# Shaping an antibody interface against PilT

An arginine projects from a helix of the twitching motility protein PilT from Mahella, with nonpolar side chains beside it and acidic ones nearby. The starting antibody Fv meets this arginine with acidic residues of its own. Nothing here is measured in a binding experiment: structures and outcomes alike are computed predictions.

Target sequence, possibly a single domain: MLNVIFGETGSGKTKKMIDMANKAAESCKGDIVFIDDGKRYMYDLIHQVRFIDASEFKLDDPRVLYGFLCGIIARDFDIDMIFIDDFLKLVNMELDELDEFFSSLDQLSERIGVRIVADVSASPQNIPAFLNKYLIIEE

Starting design: VH: EVQLQQSGAELARPGASVKLSCKASGYNFIKHEIQWVKQRPGQGLEWIGAIDEEIHLRRYIQNFKGKATLTADKSSSTAYMQLSSLASEDSAVYYCARNEFENFHFFMDYWGQGTSVTVSS VL: DIVMTQSPASLSMAIGEKVTIRCITSTDIKDDLNWYQQKPGEPPKLLISEAHKRYPGVPSRFSSSGYGTDFVFTIENMLSEDVADYYCLQSDNRPYTFGGGTKLEIK

Computed backbone of the complex, before any changes:
């Protein structure tokens, strides 16, 4: 299942992502992976969270990111969740390009049973309709 | 061996549409993006767009949004480009090329022979 | 879009001379630069990827260097079969973009 945290830059999305990853690492049986551009937030994550610095792997292309996700999942069957911080900036995509790509990520997530959480920077007033099915719903 | 076989020359009237094909062989079709490149007579190369069938991604340069439509059929290992609302500036040779990824770099390693499109006025 | 400024637009050289072609990019593309050769009536042919890596089968008289925004392509000891158009291409980010091309002729 693909889930999206949506909001403007500086709205606290990365802190929410970090809090979710740390909480999941304490409660989940499987591994928690956190992907970010650079190591700025690495020390905010508890040591059980696997941190991946995207800049070390040239993950700035959606084809490369997709192949990378397939590779780490195929190698480690115990991954429960993958967090991807600042998604549009990471893969150099425009918001209007995400619909079909997110469908591909969601299908990947469903096929292998790994939850993917991405944070996307955009105005809350202009949420594209296709994102509604991925938005995190509070109970 | 890797081969990209393009469809034959097209002669069209202004306002018509044409659909060009690029049949791939010798490799796993969905594992490589197919690029499309335009070249008008006596002019340079212009990147049109690309299709990645595995991740359902289609990219176009701004000038070709609405002009070109990229599709693919993985069962026949064939990529297609439809050009709509043809005008004289669309008269060109159109190439398809395979995008390869090696050592964290993309490059177009195999090219089709090109399809000539002529729009008669 | 990343703008590729290729120079010169045309060049006449004698056989055995050194050919130099430059490509300058509007943004930092690291080493994601490729060079293509195109002869009349033929598709482009990849010569160099990764700013410096010769594609298999490409003669050693072809070379390139550069990083970031400034790239140079060189043919040592020009031969008659090197008469062609040459293009740089950035593959750092889509849309990919070509330089304007260089027409190489024999003097």
């Amino acid at each position: 299942m693909l889930n999206v945290i949506f909001g403007e830059t500086g709205s606290g999305k990365t802190k929410k992502m970090i809090d979710m990853a740390n909480k999941a690492a304490e409660s989940c049986k499987g591994d928690i992976v956190f992907i970010d551009d650079g190591k700025r937030y690495m020390y905010d994550l508890i040591h059980q969270v696997r941190f991946i610095d995207a800049s070390e792997f040239k993950l700035d292309d959606p084809r490369v990111l997709y192949g990378f996700l397939c590779g780490i999942i195929a190698r480690d069957f115990d991954i429960d969740m993958i967090f991807i911080d600042d998604f549009l900036k990471l893969v150099n995509m425009e918001l209007d390009e995400l619909d079909e790509f997110f469908s591909s990520l969601d299908q990947l997530s469903e096929r292998i049973g790994v939850r993917i959480v991405a944070d996307v920077s955009a105005s809350p007033q202009n949420i594209p309709a296709f994102l509604n099915k991925y938005l995190i719903i509070e109970e | 061996e890797v081969q990209l076989q393009q469809s034959g020359a097209e002669l069209a009237r202004p306002g018509a549409s044409v659909k060009l094909s690029c049949k791939a062989s010798g490799y796993n079709f969905i594992k490589h993006e197919i690029q499309w490149v335009k070249q008008r007579p006596g002019q340079g190369l212009e990147w049109i767009g690309a299709i990645d069938e595995e991740i359902h991604l289609r990219r176009y340069i701004q000038n070709f949004k609405g002009k070109a439509t990229l599709t693919a059929d993985k069962s026949s290992s064939t990529a297609y480009m439809q050009l709509s609302s043809l005008a004289s500036e669309d008269s060109a040779v159109y190439y398809c090329a395979r995008n390869e990824f090696e050592n964290f770099h993309f490059f177009m390693d195999y090219w089709g022979q090109g399809t000539s499109v002529t729009v008669s006025s | 879009d990343i703008v590729m400024t290729q120079s010169p637009a045309s060049l006449s050289m004698a056989i055995g001379e050194k050919v130099t072609i430059r490509c300058i990019t509007s943004t930092d593309i690291k080493d994601d630069l490729n060079w293509y050769q195109q002869k009349p009536g033929e598709p482009p042919k990849l010569l160099i990827s990764e700013a410096h890596k010769r594609y298999p089968g490409v003669p050693s008289r072809f070379s390139s260097s550069g990083y970031g925004t400034d790239f140079v392509f060189t043919i040592e000891n020009m031969l008659s079969e090197d008469v062609a158009d040459y293009y740089c291409l950035q593959s750092d980010n889509r849309p990919y973009t070509f330089g304007g091309g260089t027409k190489l002729e024999i003097k």

The prefixes H: and L: mark the binder's heavy and light chains, while unprefixed residues, such as that arginine, R63, belong to the target. Numbering is sequential along each chain. Each mutant is built on and compared with the template, the best design so far.

## 1. H:H56→R + H:L57→F

In CDR-H2, H:H56 rests against E100 and hydrogen-bonds to S104, while H:L57 lies on P62. What do larger side chains do here?

Result: The modelled interface improves, and this mutant becomes the template. H:R56 lies along E100 and S104, hydrogen-bonds to S103 and forms a backbone-to-backbone hydrogen bond with target F101. H:F57 covers both P62 and M93. Nearby, H:R59 loses its packing against E97 but gains a hydrogen bond to the N92 backbone, and H:F106 reaches K58. Fuller surface coverage probably helps, though neither substitution can be credited alone.

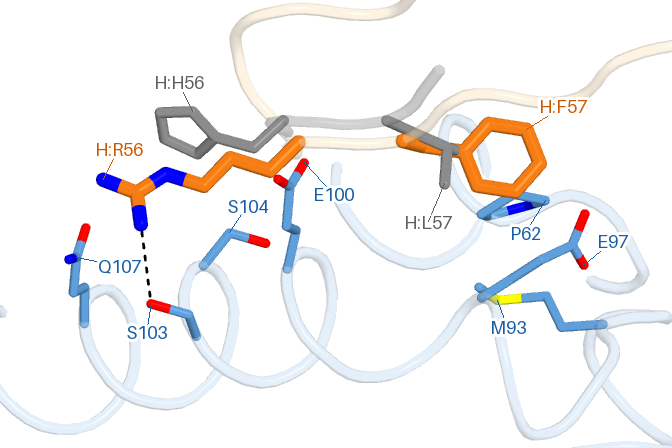
H:H56→R + H:L57→F near P62, M93, E100 and S104, with old side chains gray, new ones orange and target residues blue. Only one of the repeated predictions is pictured each time, with dashes for its possible hydrogen bonds; only those that persist from model to model count as bonds in the text.

## 2. H:R56→S + H:F104→V + L:D32→E

H:R56 spans the helix from E100 to S104, H:F104 in CDR-H3 grazes target F57 and K58, and L:D32 in CDR-L1 forms a salt bridge with K58. What follows from shrinking the first two and lengthening the third?

Result: The mutant ranks far worse. H:S56 touches E100 and hydrogen-bonds to S104 but lacks arginine's bonds to F101 and S103, a plausible cost. H:V104 sits against K58, which L:E32 only brushes.

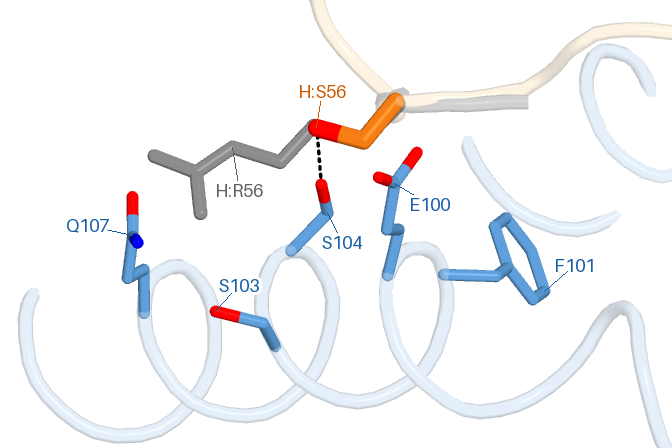
H:R56→S beside target E100, F101, S103 and S104.

## 3. H:R56→H + H:R58→Y + H:F104→E

Both arginines meet E100, H:R56 by packing and H:R58 through a salt bridge, while H:F104 skims target F57 and K58. How does a less positive binder fare?

Result: The predicted effect is strongly negative, and the binder has no reliable placement. Histidine was accommodated in the starting design, so suspicion falls on the other substitutions or the combined charge shift against an acidic surface.

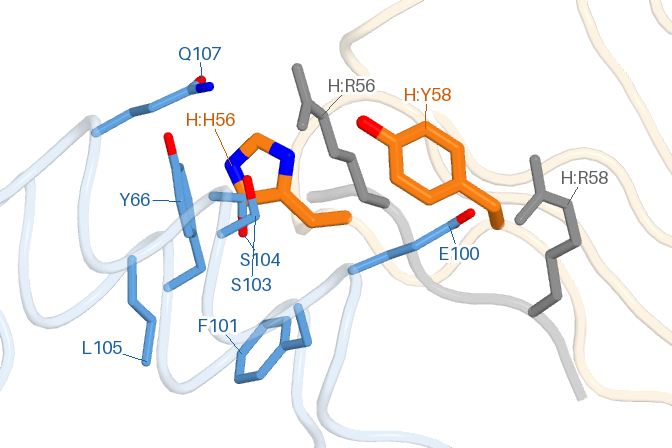
H:R56→H + H:R58→Y, overlaid on the template's pose near E100, S103 and S104.

## 4. H:R58→G + H:R59→Q + H:F104→H

H:R58 pairs with E100, H:R59 with E97 and the N92 backbone, and H:F104 lightly touches target F57 and K58. What if these arginines become neutral and the ring more polar?

Result: The combination is predicted to destabilize the complex greatly. No dependable contacts emerge, but removing positive charge opposite the target's glutamates is a likely cause.

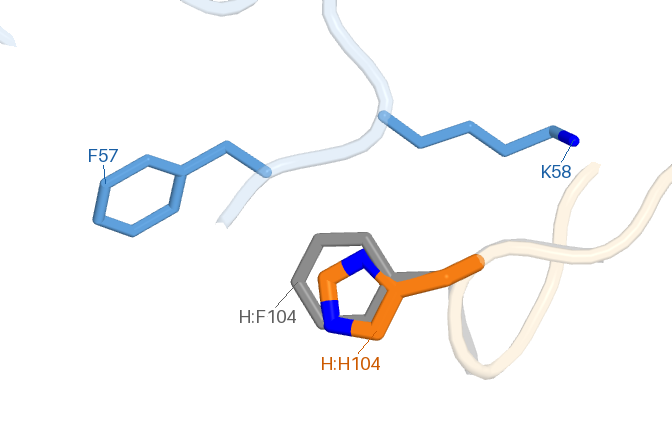
H:F104→H, overlaid on the template's pose beside target F57 and K58.

## 5. L:N93→S + L:R94→F

In CDR-L3, L:N93 hydrogen-bonds to N92 and L:R94 forms a salt bridge with D61. How do serine and phenylalanine compare?

Result: The modelled interaction gets much weaker, and the binder docks differently. L:S93 hydrogen-bonds to K23, and L:F94 makes backbone hydrogen bonds with D19 and K23. The move suggests that the D61 salt bridge helps locate the binder.

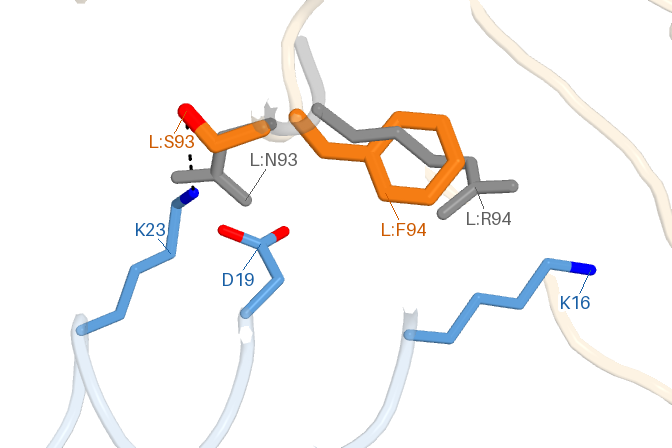
L:N93→S + L:R94→F near K16, D19 and K23, with the template overlaid on the mutant's pose.

## 6. H:F104→Y + L:R94→Y

H:F104 sits at the fringe of target F57 and K58, and L:R94 pairs with D61. What does tyrosine do in both places?

Result: This mutant ranks far worse, with its docking left uncertain. Tyrosine can donate a hydrogen bond but cannot supply the positive charge that D61 seems to favor.

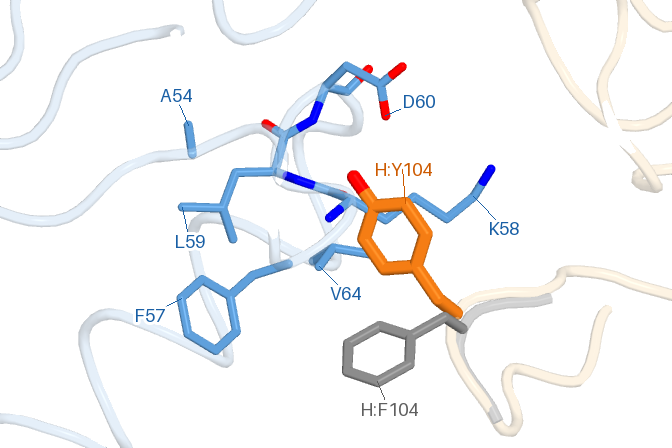
H:F104→Y, overlaid on the template's pose near target F57, K58, D60 and V64.

## 7. H:F57→Y + H:R58→N + H:F106→Y

H:F57 covers P62 and M93, H:R58 pairs with E100, and H:F106 lies against K58, D61 and V64. What comes of adding ring hydroxyls and removing the charge?

Result: The modelled interface deteriorates sharply, leaving no trustworthy arrangement. Hydroxyls may be costly to bury against nonpolar neighbors, although the lost charge could equally be responsible.

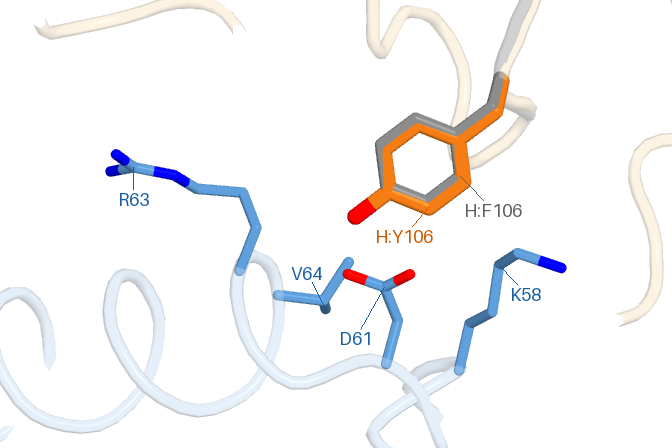
H:F106→Y, overlaid on the template's pose among K58, D61, R63 and V64.

## 8. H:D52→S + H:I55→V + H:R59→S

H:D52 forms a salt bridge with R63, H:I55 nestles among target P62, R63, Y66 and F101, and H:R59 engages E97 and N92. How does CDR-H2 respond to trimming all three?

Result: The predicted effect is large and negative, and the binder's position is unresolved. The substitutions probably sacrifice charge pairing and hydrophobic filling together.

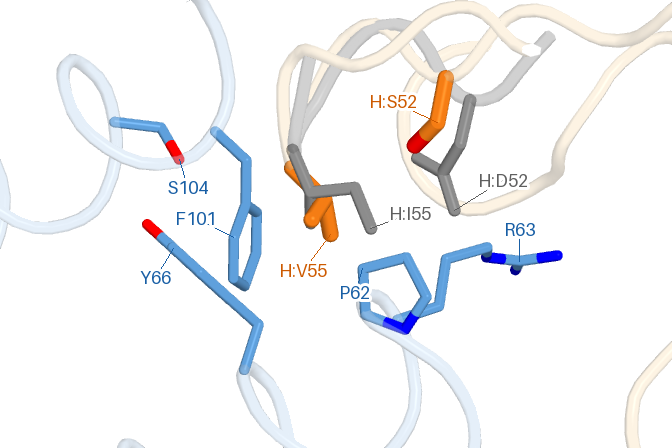
H:D52→S + H:I55→V with target P62, R63, Y66 and F101.

## 9. H:R58→P + L:S91→G

H:R58 pairs with E100, whereas L:S91 hardly reaches K58. What happens with proline and glycine in their places?

Result: The mutant ranks far worse and cannot be placed with confidence. Proline removes a charge and may distort CDR-H2, while glycine may loosen CDR-L3.

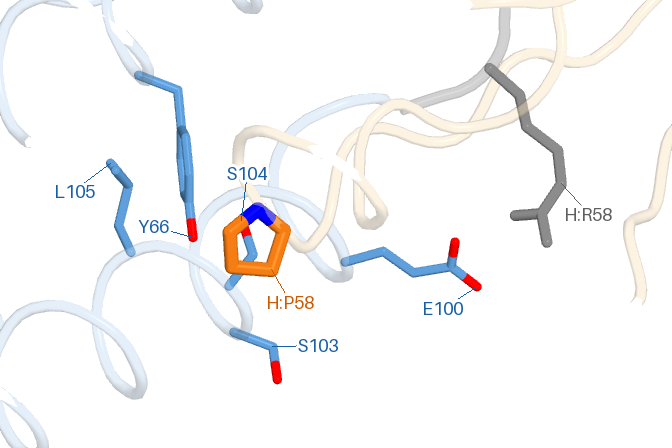
H:R58→P, overlaid on the template's pose near E100, S103 and S104.

## 10. H:R59→S + H:F101→R + H:F104→Y

H:R59 engages E97 and N92, H:F101 rests on V64, and H:F104 brushes target F57 and K58. What if CDR-H2 gives up an arginine while CDR-H3 gains one, along with a tyrosine?

Result: The modelled interaction gets much weaker. H:S59 only grazes M93, and H:R101 scarcely meets V64. H:Y104 settles against K58 and V64, while H:F106 leaves K58. Likely costs are the missing E97 salt bridge and a charged group facing nonpolar valine.

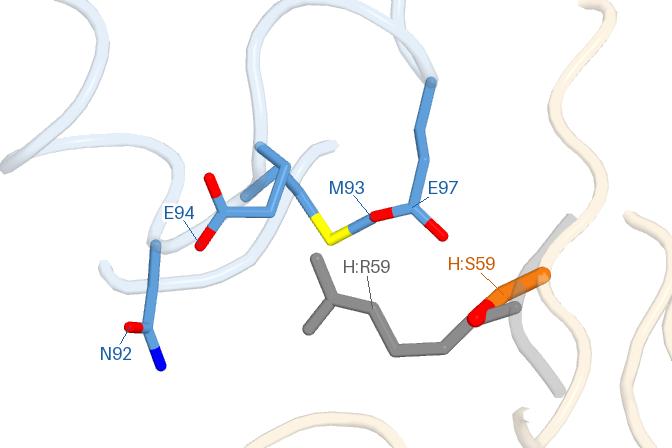
H:R59→S near N92, M93, E94 and E97.

## 11. L:D32→S + L:D92→G

L:D32 forms a salt bridge with K58, which L:D92 touches only lightly. What is the effect of removing both acids?

Result: The ranking is essentially unchanged, and the template is kept. L:S32 has no persistent target contact, and L:G92 still skims K58. This salt bridge appears dispensable, unless removing the other acid offsets its loss.

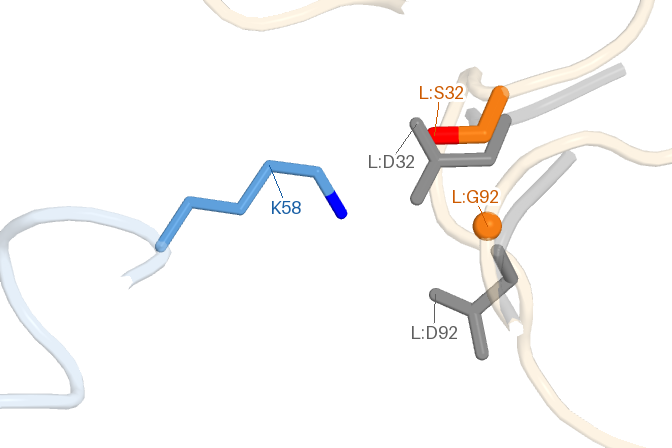
L:D32→S + L:D92→G beside K58.

## 12. H:E54→L + H:F57→L + L:R94→F

H:E54 lies against R63 in a salt bridge, H:F57 covers P62 and M93, and L:R94 pairs with D61. How does an entirely nonpolar set perform?

Result: It is predicted to destabilize the complex severely, and no clear docking emerges. Since H:L57 was present at the start, the lost charge pairs are the likelier explanation.

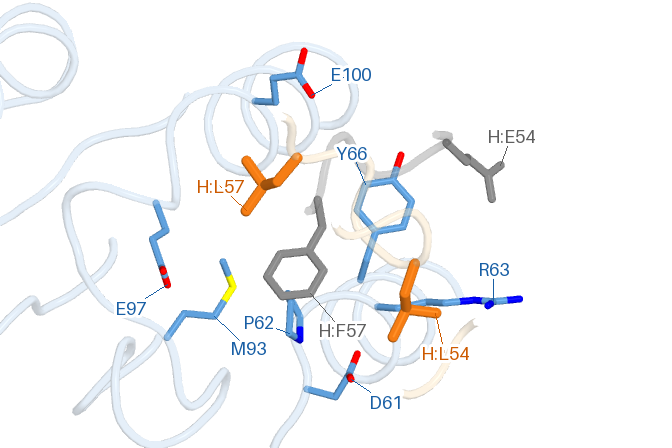
H:E54→L + H:F57→L near P62, R63, Y66 and M93.

## 13. H:F104→G + L:R94→Y

H:F104 has marginal contact with target F57 and K58, while L:R94 pairs with D61. What if the first loses its ring and the second gains one?

Result: The mutant ranks far worse, with no credible pose. Every replacement of L:R94 so far accompanies a large decline, which implicates it without isolating it.

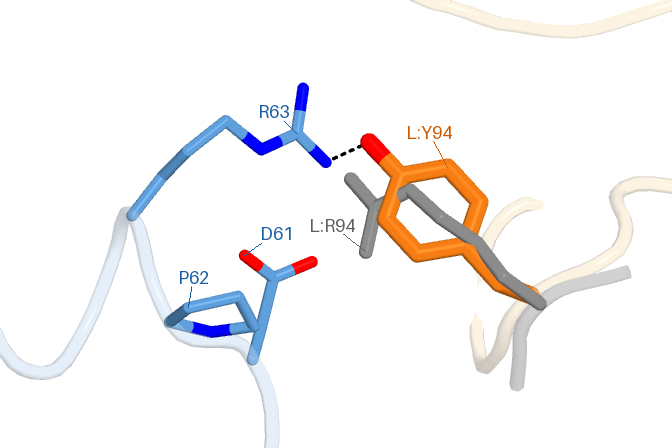
L:R94→Y beside D61, P62 and R63.

## 14. H:I30→E + H:D52→S + L:N93→L

H:I30 in CDR-H1 makes a backbone hydrogen bond with R63, H:D52 pairs with the same arginine, and L:N93 bonds to N92. What does relocating an acid do, alongside a light-chain leucine?

Result: The modelled interface deteriorates. H:E30 finds no lasting partner, H:S52 only brushes R63, and L:L93 grazes N92. H:E54 shifts its packing from R63 to Y66. An acid apparently needs precise placement to serve R63.

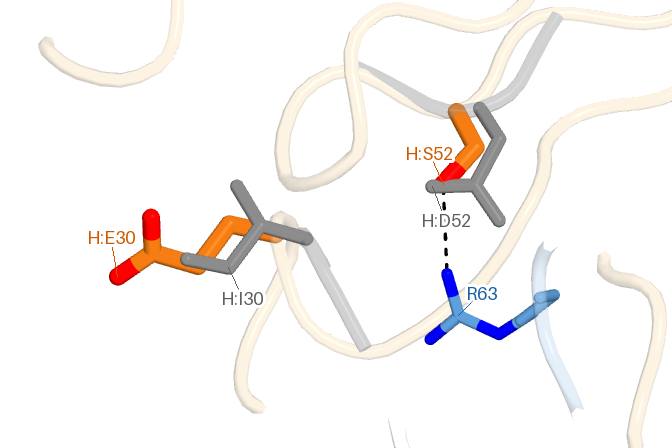
H:I30→E + H:D52→S around R63.

## 15. H:E54→W + L:D32→Y

H:E54 and L:D32 form salt bridges with R63 and K58, respectively. How do aromatic rings compare with these acids?

Result: The modelled interaction gets weaker. H:W54 spreads over R63, Y66 and G67, and L:Y32 leans on K58 as H:F106 loses that contact. H:K31 gains a backbone hydrogen bond with R63, but L:D92 lies near the like-charged D60. The added packing seems not to repay the poorer electrostatics.

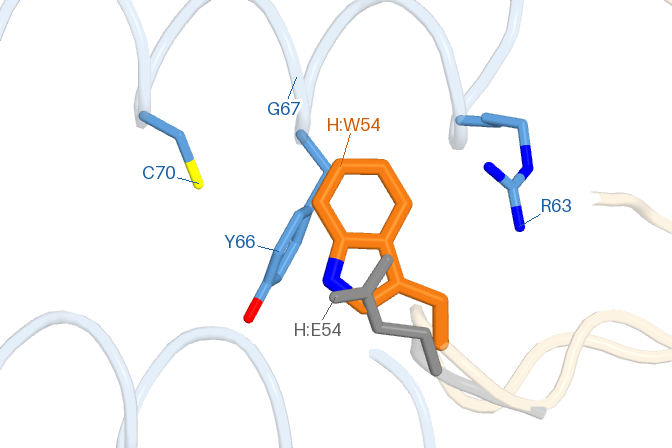
H:E54→W with R63, Y66, G67 and C70.

## 16. H:I55→D + L:D92→G

H:I55 sits among target P62, R63, Y66 and F101, with a backbone hydrogen bond to S104, while L:D92 skims K58. What follows from adding an acid at the first site and removing one at the second?

Result: The predicted effect is strongly negative, and the binder's placement is uncertain. L:D92→G was tolerated in mutant 11, so the probable cause is a carboxylate in a largely hydrophobic pocket.

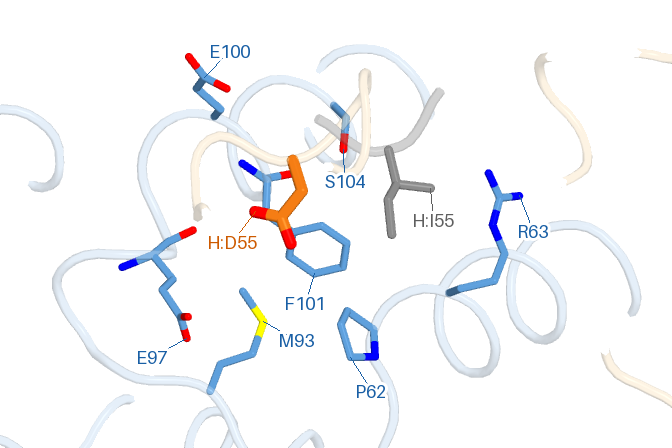
H:I55→D, overlaid on the template's pose near target P62, R63, F101 and S104.

## 17. H:R58→K + H:F101→L + L:N93→T

H:R58 pairs with E100, H:F101 rests on V64, and L:N93 hydrogen-bonds to N92. What happens when each changes shape but keeps its chemical class?

Result: The mutant ranks better and becomes the template. H:L101 stays on V64, whereas H:K58 only brushes E97 and L:T93 grazes N92. H:F104 gains contact with V64, and H:F106 trades K58 for R63. The smaller leucine may let CDR-H3 settle closer while lysine preserves the positive charge, but their contributions cannot be separated.

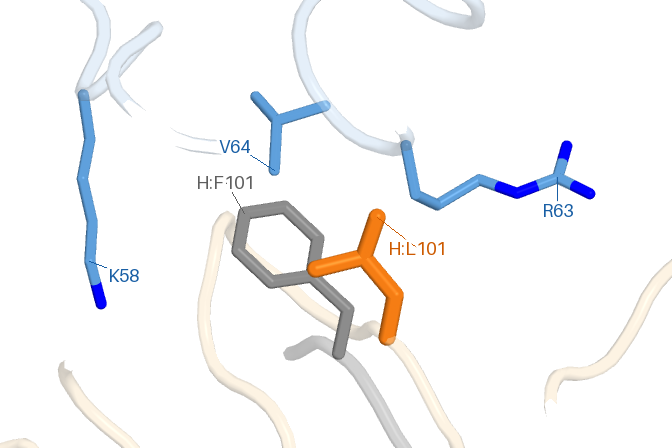
H:F101→L near K58, R63 and V64.

## Which design ranks best?

Mutant 17 leads, ranking far better than the start with a confidently predicted interface. It carries H:H56→R + H:L57→F + H:R58→K + H:F101→L + L:N93→T, and its salt bridge to E100 comes from H:R56.

Final design: VH: EVQLQQSGAELARPGASVKLSCKASGYNFIKHEIQWVKQRPGQGLEWIGAIDEEIRFKRYIQNFKGKATLTADKSSSTAYMQLSSLASEDSAVYYCARNELENFHFFMDYWGQGTSVTVSS VL: DIVMTQSPASLSMAIGEKVTIRCITSTDIKDDLNWYQQKPGEPPKLLISEAHKRYPGVPSRFSSSGYGTDFVFTIENMLSEDVADYYCLQSDTRPYTFGGGTKLEIK

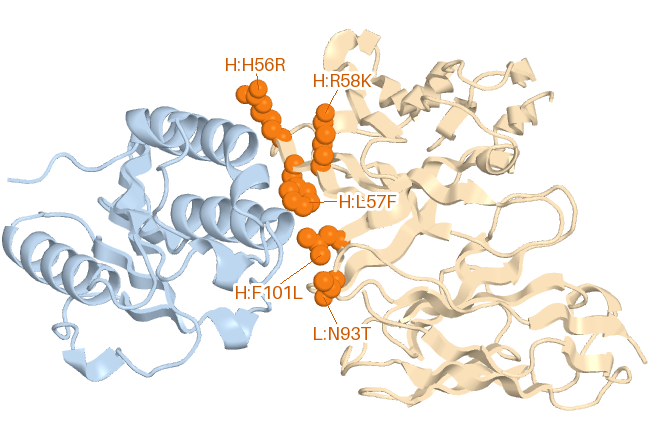
The final complex, with the target pale blue, the binder pale orange and side chains that differ from the start as orange spheres.

## What does this target want from a binder?

The predictions favor a hydrophobic center bordered by matched charges, although every mutant combines substitutions, so individual roles are inferred. CDR-H2 carries much of the interface. H:I55 fills the pocket of target P62, R63, Y66 and F101, and H:F57 covers P62 and M93. In CDR-H3, nonpolar H:L101, H:F104 and H:F106 gather around V64.

Around that center, the favored design places acids at H:D52 and H:E54 for R63, and arginines at H:R56 for E100, H:R59 for E97 and L:R94 for D61. H:K58 keeps a positive charge near the acidic helix without needing a salt bridge, while the light-chain acids near K58 appear more negotiable.

The predictions argue against putting charge into the nonpolar contacts, exchanging the R63 or D61 salt bridges for hydrophobic bulk, and stripping positive charge from the loop that faces E97 and E100.